# Side-chain substitutions in a nanobody against an Aha1-like domain

The nanobody covered a surface where an acidic helix lies beside short strands and loops bearing aromatic side chains. That surface belongs to an Activator of Hsp90 ATPase homologue 1/2-like C-terminal domain-containing protein from Bacteroidota. All structures and outcomes here were computed predictions, with nothing measured in a laboratory.

Target sequence: MIVTGDHLFTNTMKDFTKYYIIPAQPAEIYIALTNPATIQLWTGQKADMSTVPGSEFSLWNDSIAGRNIEFEDGKKIVQEWYFGDQEEESIVTIKLHPHKSGTSVELRHTNIPDSEFEDIVEGWDEVYFGSLLEFYDEE

Starting nanobody: QWQLVESGGGLVQAGGSLRLSCTASGFSIILSDVGWYRQTAGNEREWVAFIKIMGMAQYADSVKGRFTISRDNAKNTVYLQMNSLKPEDTAVYYCAAEDVKTGRESWGQGTPVTVSS

Here is the predicted structure of the unmutated complex.
Amino acid sequence: MIVTGDHLFTNTMKDFTKYYIIPAQPAEIYIALTNPATIQLWTGQKADMSTVPGSEFSLWNDSIAGRNIEFEDGKKIVQEWYFGDQEEESIVTIKLHPHKSGTSVELRHTNIPDSEFEDIVEGWDEVYFGSLLEFYDEE
Amino acid sequence: QWQLVESGGGLVQAGGSLRLSCTASGFSIILSDVGWYRQTAGNEREWVAFIKIMGMAQYADSVKGRFTISRDNAKNTVYLQMNSLKPEDTAVYYCAAEDVKTGRESWGQGTPVTVSS
Repeated sequence: MIVTGDHLFTNTMKDFTKYYIIPAQPAEIYIALTNPATIQLWTGQKADMSTVPGSEFSLWNDSIAGRNIEFEDGKKIVQEWYFGDQEEESIVTIKLHPHKSGTSVELRHTNIPDSEFEDIVEGWDEVYFGSLLEFYDEE
Repeated sequence: QWQLVESGGGLVQAGGSLRLSCTASGFSIILSDVGWYRQTAGNEREWVAFIKIMGMAQYADSVKGRFTISRDNAKNTVYLQMNSLKPEDTAVYYCAAEDVKTGRESWGQGTPVTVSS
């Protein structure tokens, strides 16, 4: 609804949090998310990635791009994901927790534009972690 | 079989709007990078917009700020919302999809758009 006068039409932003159980150890998953050769194995696509804070990255042949913010070896990855001319930073935090079945991967993605939210959530499930699960379920 | 079908083209006055649709059958659009292209007679096909898996949309400079690409995964459809149309936007518009796992490319047959002055 557009309201005239003192009120502005606002875009809404949403946050997404989900856990994924991956049958691999935290150190293996950390390498799979940070080593470009390993990323290319489970995505099947070109990737540019390093563990240097401030470095830019790209995934899936430049479909996903952003910059790296913080790394804790085997435990945590923090990135900004680029979404056009968005004013607020969209932050992805991935934490790796040991689990009896491998790793419980904790995903938090903040400041997702409402118009993109369903597409991003389905992408996390079907494309990103769906591909990673397939990679480790090869038995 | 894998198919893309464009729709929504037509005749519109300059300054007007149209929404093009590109519906996929036989494969899932969520696993594809999808682009819109356009072609005038005697010229090479030029890209207009892309929407990539989990990525931001990208636009040619000539349409940025006027055109918006979007995806409706439940309908297996990608849209191109074209606003503030100009006579130079007159072309046949094509959608194309590339499956990100296999690299398989599919093209639609095109939908003509005419913008009158």

Residues are numbered sequentially along each chain, not by an antibody scheme. In the starting model, the nanobody's first binding loop, CDR1, reached the target's Ser63, Glu122 and Glu126. CDR2 lay against target Trp60, Trp81, Phe83 and Trp124, while CDR3 met Gln45, Trp60 and Glu134. Each mutant was made from, and compared with, the best design so far, called the parent.

1. G103N gave a side chain to a CDR3 glycine that had no steady contact with the target. The mutant ranked about level with the parent and was not kept. Asn103 formed a hydrogen bond to target Gln45, but such a bond may do little more than replace one with water.

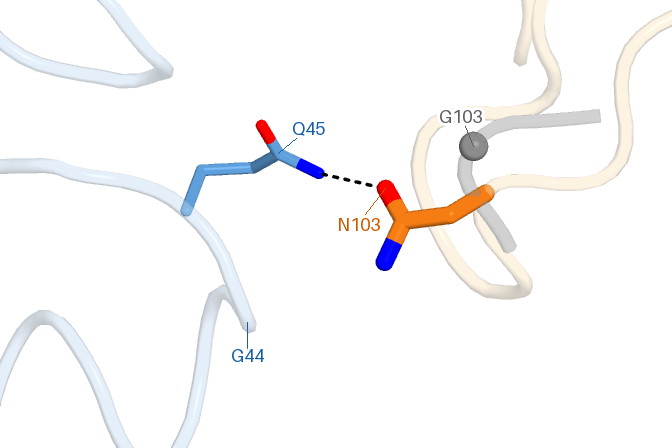
G103N near target Gly44 and Gln45, with the old residue gray, the new one orange and target residues blue. These views use one predicted model apiece and draw its polar contacts as dashes; the text counts only contacts that most of the models share.

2. D33G removed the CDR1 aspartate that hydrogen-bonded to target Ser63. Predicted binding was essentially unchanged, so the parent stayed. Gly33 made no lasting contact, while the binder's Arg71 gained a salt bridge to target Asp119. Either the original bond mattered little or the new bridge offset its loss.

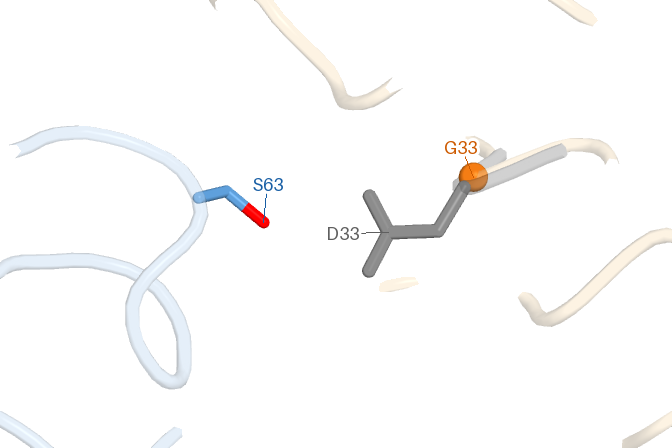
D33G beside target Ser63.

3. K52Y put an aromatic ring in place of the CDR2 lysine resting against target Ser63. The ranking hardly moved, and lysine was retained. Tyr52 leaned on the same serine, suggesting that another large side chain could fill this role. The binder's Gly55 backbone and Arg71 also engaged target Asp119, without evident benefit.

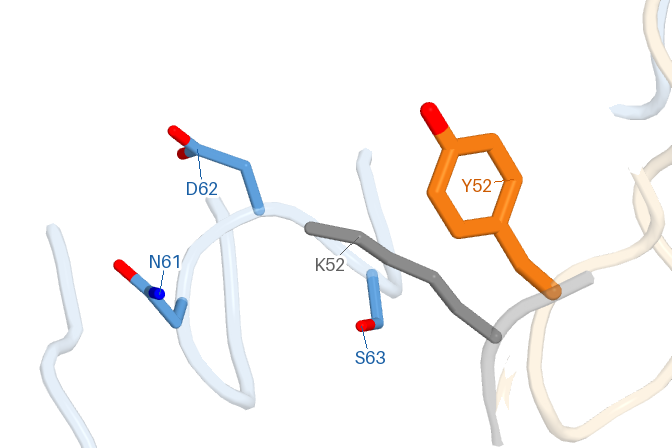
K52Y with target Asn61, Asp62 and Ser63.

4. I53S exchanged the CDR2 isoleucine lying against target Trp60 and Ser63 for a small polar residue. This mutant was expected to be a far weaker binder and was dropped. It could not be placed reliably on the target, probably because serine lacks the hydrophobic bulk to cover the tryptophan ring.

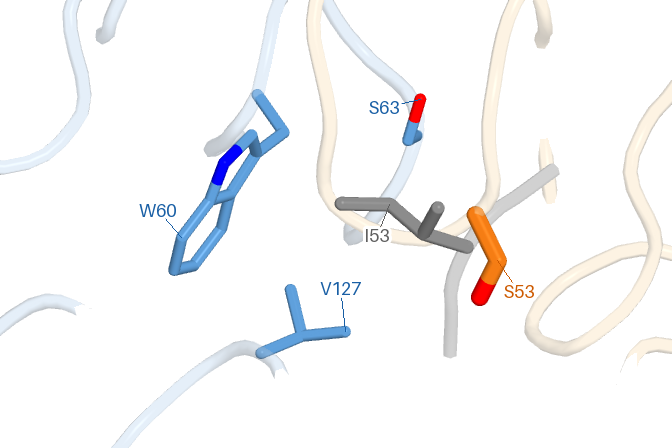
I53S among target Trp60, Ser63 and Val127.

5. L31I/I53D/K101V altered every binding loop. Leu31 had grazed target Glu126 and Val127, Ile53 had rested on Trp60 and Ser63, and Lys101 had formed a salt bridge with Glu134. The combination ranked far worse and was discarded. No dependable binding pose emerged. A carboxylate against the target's Trp60 was a plausible cause, although the other substitutions could have contributed.

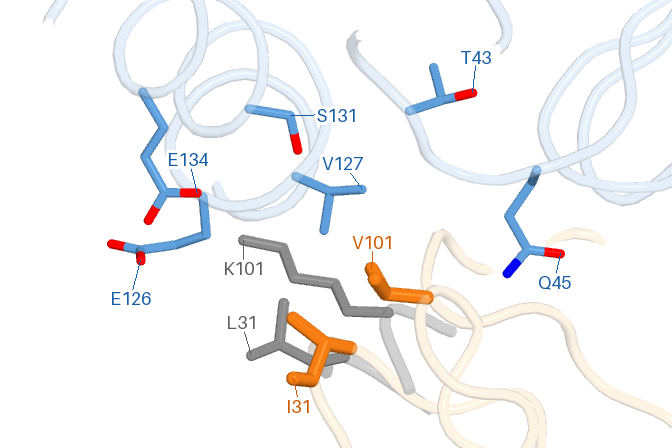
K101V and L31I laid onto the parent's pose, near target Gln45, Glu126, Val127 and Glu134.

6. L31Y enlarged the CDR1 leucine that only brushed target Glu126 and Val127. The mutant ranked better and became the parent. Tyr31 lay against Val127 and hydrogen-bonded to the backbone of Glu126, while binder Gly55 and Arg71 picked up contacts with target Asp119. Tyrosine's longer reach and polar tip probably let it engage a helix that leucine had scarcely reached.

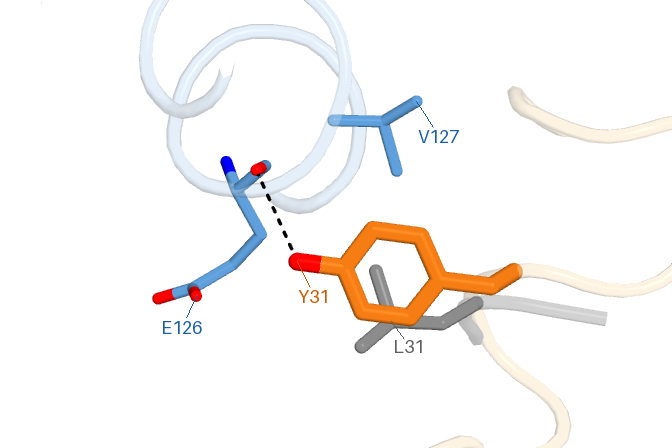
L31Y beside target Glu126 and Val127.

7. Y31R/K52N/I53N replaced that tyrosine along with two CDR2 residues. In this parent, Lys52 bonded to the backbone of target Asp62 and touched Ser63, while Ile53 covered target Trp60, Ser63 and Ile64. Far weaker binding was predicted, and the parent stood. The mutant had no convincing placement. Losing nonpolar surface at binder positions 31 and 53 may have been responsible, but the effects could not be separated.

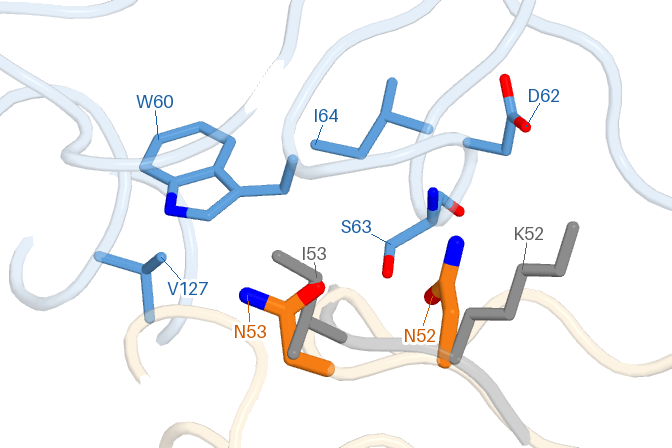
I53N and K52N laid onto the parent's pose, with target Trp60, Asp62, Ser63 and Ile64.

8. K52R/M54E/V100L changed the same lysine, the methionine nestled among target Ile64, Trp81, Gly123 and Trp124, and the CDR3 valine that touched target Trp60 and bonded through its backbone to Gln45. The mutant ranked far worse and was set aside. Its position on the target was uncertain. K52R and V100L were conservative, so suspicion fell mainly on Glu54, which would have buried a charge in a hydrophobic pocket.

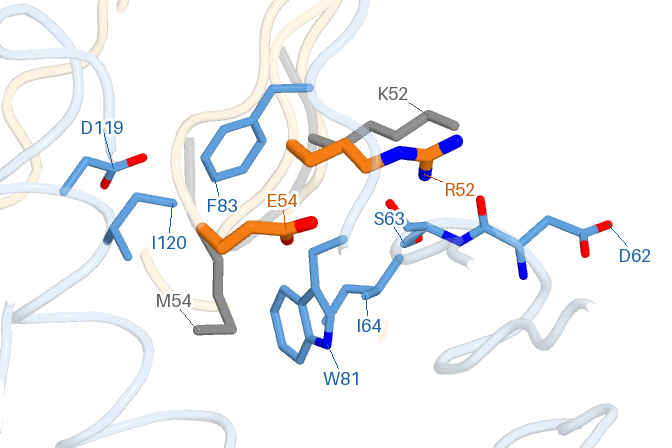
M54E and K52R laid onto the parent's pose, with target Asp62, Ser63, Ile64 and Trp81.

9. S28R lengthened a CDR1 serine that made no consistent contact with the target. The result was expected to be a stronger binder, and Arg28 was carried forward with Tyr31. The arginine formed a salt bridge with target Glu126. A long, positive side chain apparently reached the acidic helix from a previously idle position.

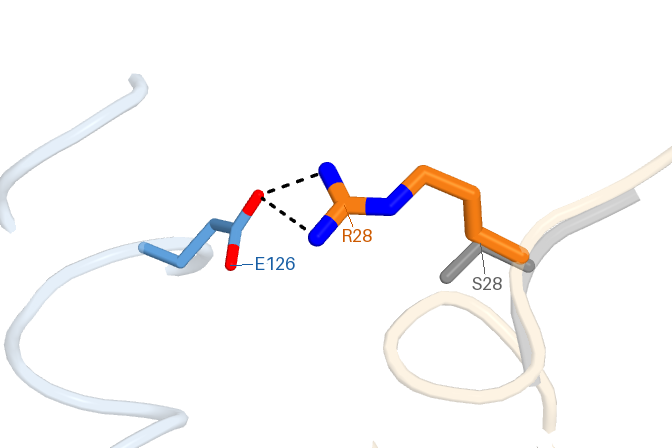
S28R with target Glu126.

10. Y31H/G55D replaced the tyrosine lying on target Val127 and the CDR2 glycine whose backbone bonded to target Asp119. Ranking far worse, the pair was not adopted. No trustworthy complex was predicted. Asp55 may have been repelled by the target's Asp119 and Glu116, and the smaller His31 may have covered Val127 less well.

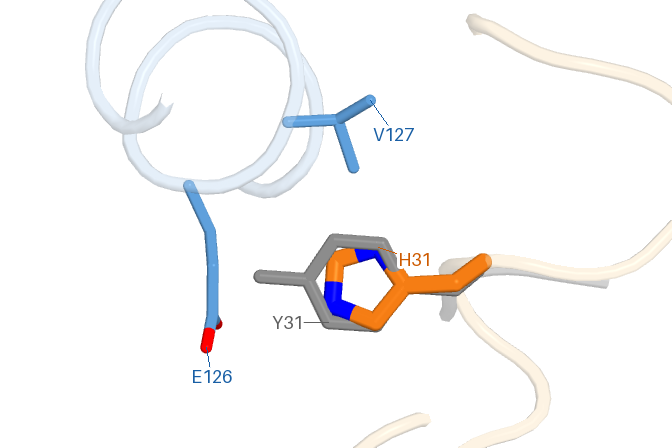
Y31H laid onto the parent's pose, beside target Glu126 and Val127.

11. M56R introduced a positive charge where a CDR2 methionine lay against target Tyr82 and Phe83. The mutant was expected to bind about as well as the parent, which remained in place. Arg56 still touched Phe83 and bonded to the backbone of target Asp62, but no longer met Tyr82. This looked like an even trade of packing for a polar contact.

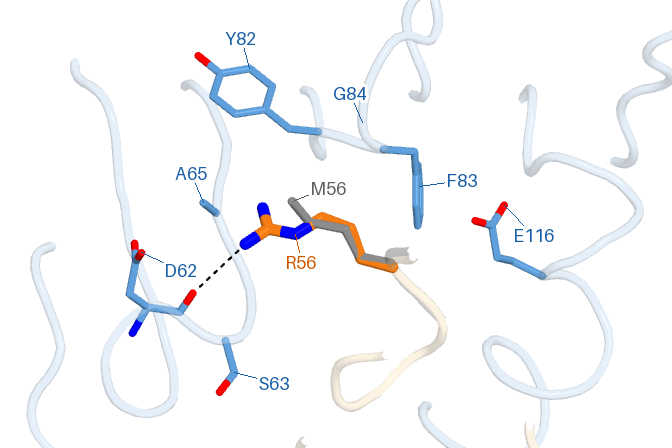
M56R among target Asp62, Ala65, Tyr82 and Phe83.

12. D33R/I51F/A57G changed the aspartate bonded to target Ser63 and two marginal CDR2 residues: Ile51 skimmed target Asp119, and Ala57 skimmed Gly84 and Glu116. A far weaker binder was expected, and none of these substitutions was kept. Without a reliable pose, contacts could not explain the result, though the bulkier Arg33 or Phe51 might have crowded the loops.

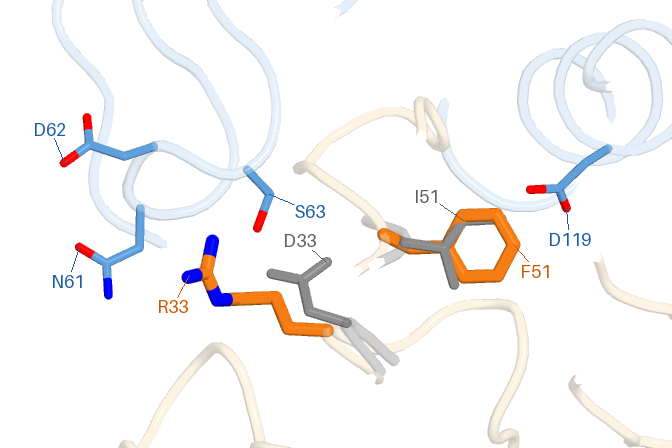
D33R and I51F laid onto the parent's pose, with target Asn61, Asp62, Ser63 and Asp119.

13. M56R/A57K placed positive charges at both the methionine on target Tyr82 and Phe83 and the alanine just reaching target Gly84 and Glu116. This mutant ranked better and took over as parent. Arg56 retained the aromatic contacts and engaged target Asp62 through a salt bridge and a bond to its backbone. Lys57 formed a salt bridge with target Glu116 and a main-chain hydrogen bond with Phe83, although binder Gly55 lost its bond to Asp119. Since M56R alone had been neutral, the gain seemed to require Lys57, acting either alone or with Arg56.

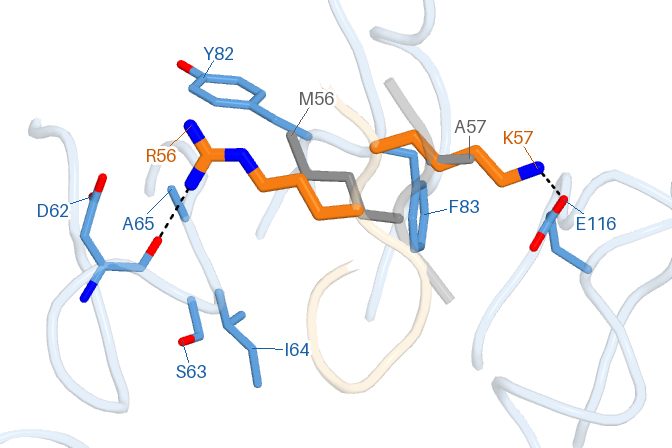
M56R/A57K with target Asp62, Tyr82, Phe83 and Glu116.

14. I30V/M54L/G55H altered the isoleucine on target Glu122 and Glu126, the methionine in the pocket by target Trp81 and Trp124, and the glycine lightly touching target Phe83, Glu116 and Asp119. Stronger binding was predicted, and all three were carried forward. Val30 kept only Glu122, while Leu54 stayed in the pocket, exchanging target Ile64 for Ile120. His55 spread across target Phe83, Glu116, Asp119 and Ile120, hydrogen-bonding to Glu116 and, backbone to backbone, to Gly84. Among other shifts, binder Arg28 gained a salt bridge to Glu122 and Arg71 lost its bridge to Asp119. Histidine may have filled unused space, but no mutant isolated its contribution.

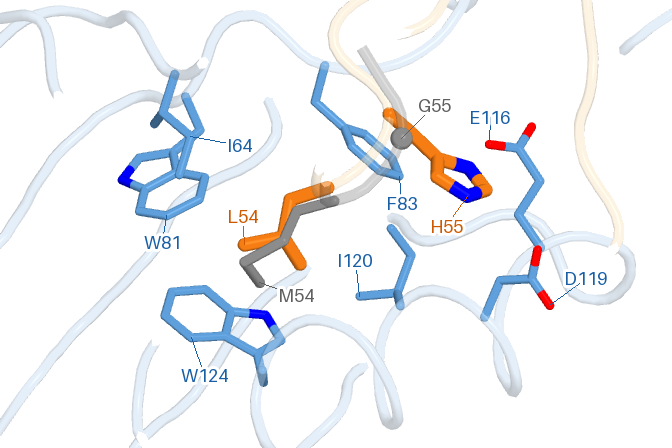
M54L and G55H among target Trp81, Phe83, Glu116, Asp119, Ile120 and Trp124.

15. R56E reversed the charge of the arginine that paired with target Asp62 and now rested on Ala65. The mutant ranked far worse, so arginine stayed. Glu56 merely grazed target Gly84, and its neighbours loosened too: Ile53 lost target Ser63, Leu54 lost Trp124 while gaining Ile64, and His55 lost its bond to Gly84. Because uncharged methionine had been acceptable here, repulsion from Asp62 probably added to the cost of the missing salt bridge.

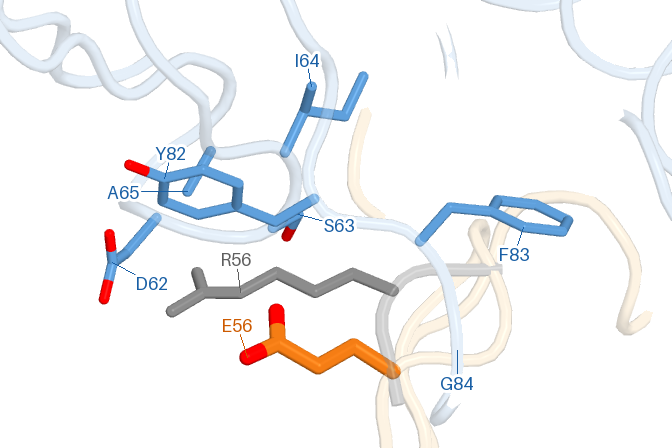
R56E with target Asp62, Ala65, Phe83 and Gly84.

16. L54N/V100R put polar side chains in place of the leucine among target Trp81, Ile120, Gly123 and Trp124 and the valine contacting target Trp60 and Gln45. The mutant was expected to be a much weaker binder and went no further. It found no well-defined pose. Both substitutions set water-loving groups against aromatic surface, so either could have been responsible.

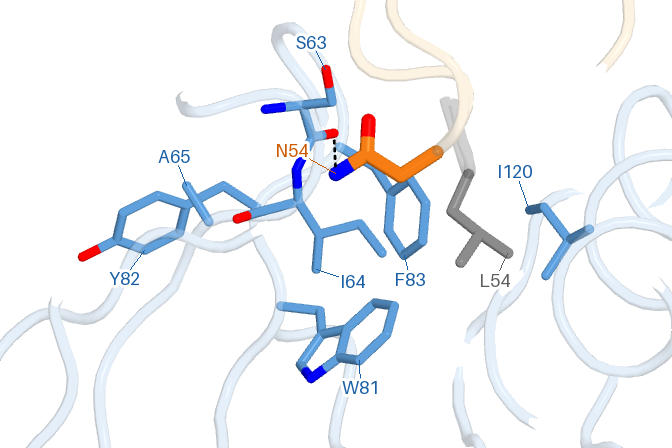
L54N near target Ile64, Trp81, Phe83 and Ile120.

17. I53R swapped the isoleucine covering target Trp60, Ser63 and Ile64 for a long, charged residue. It ranked far worse, leaving the parent unchanged. The complex could not be modelled with confidence. As with serine, the likely problem was the loss of a snug hydrophobic fit, which a positive charge could not replace even on an acidic target.

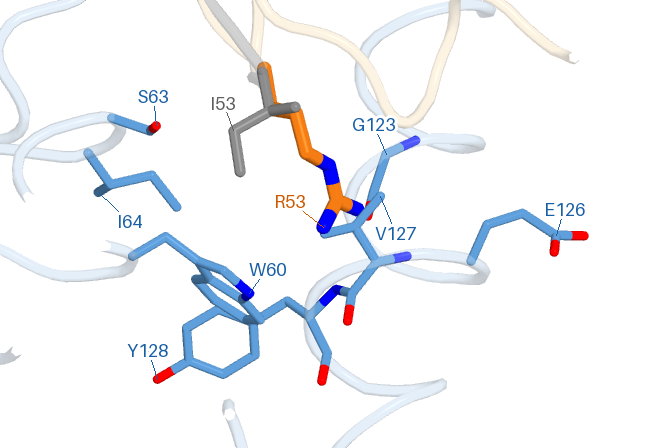
I53R laid onto the parent's pose, among target Trp60, Ser63, Ile64 and Val127.

18. K52T shortened the lysine that bonded to the backbone of target Asp62 and lay along Ser63. Predicted binding was far weaker, and lysine was kept. Thr52 still touched Ser63 and bonded to its backbone instead, but binder Ile53 left target Trp60, Ser63 and Ile64 for Val127. Given that tyrosine had been tolerated in an earlier parent, the short, branched threonine may have pulled the loop out of position.

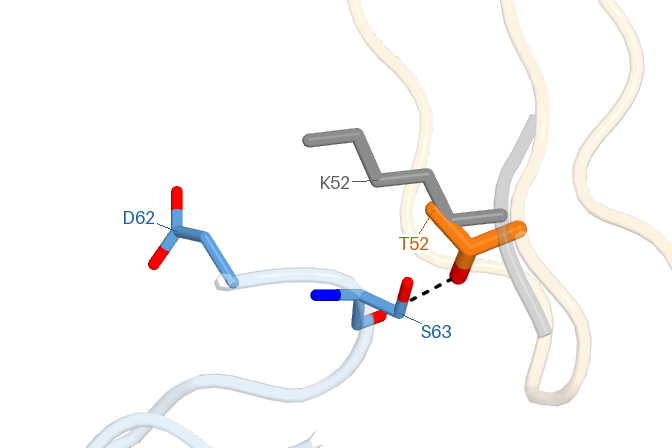
K52T beside target Asp62 and Ser63.

The best design was mutant 14, which carried S28R/I30V/L31Y/M54L/G55H/M56R/A57K. It ranked far better than the starting nanobody, and its interface was predicted with confidence.

Final nanobody: QWQLVESGGGLVQAGGSLRLSCTASGFRIVYSDVGWYRQTAGNEREWVAFIKILHRKQYADSVKGRFTISRDNAKNTVYLQMNSLKPEDTAVYYCAAEDVKTGRESWGQGTPVTVSS

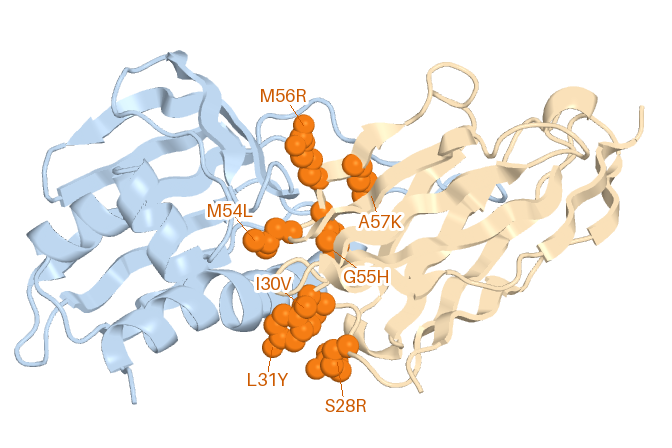
The final complex, with the target pale blue, the binder pale orange and side chains that differ from the start as orange spheres.

For this target, the predictions favored an interface carried by CDR2, with a hydrophobic centre: isoleucine at binder position 53 against target Trp60, and leucine or methionine at 54 by Trp81 and Trp124. Histidine fitted at 55, though it was only tested alongside other substitutions. Around that centre, they favored long, positive side chains facing the target's carboxylates, with Arg28 near Glu122 or Glu126, Arg56 near Asp62, and Lys57 near Glu116 and Asp85. Tyrosine at binder position 31 suited the helix at Glu126 and Val127, while Val100 remained against target Trp60 and Gln45.

The predictions argued against polar or charged residues at binder position 53, glutamate at 56 and a short side chain such as threonine at 52. Less directly, combined substitutions warned against polar residues at 54 and an acid at 55. Adding or removing a lone hydrogen bond, as at 103 and 33, made little difference.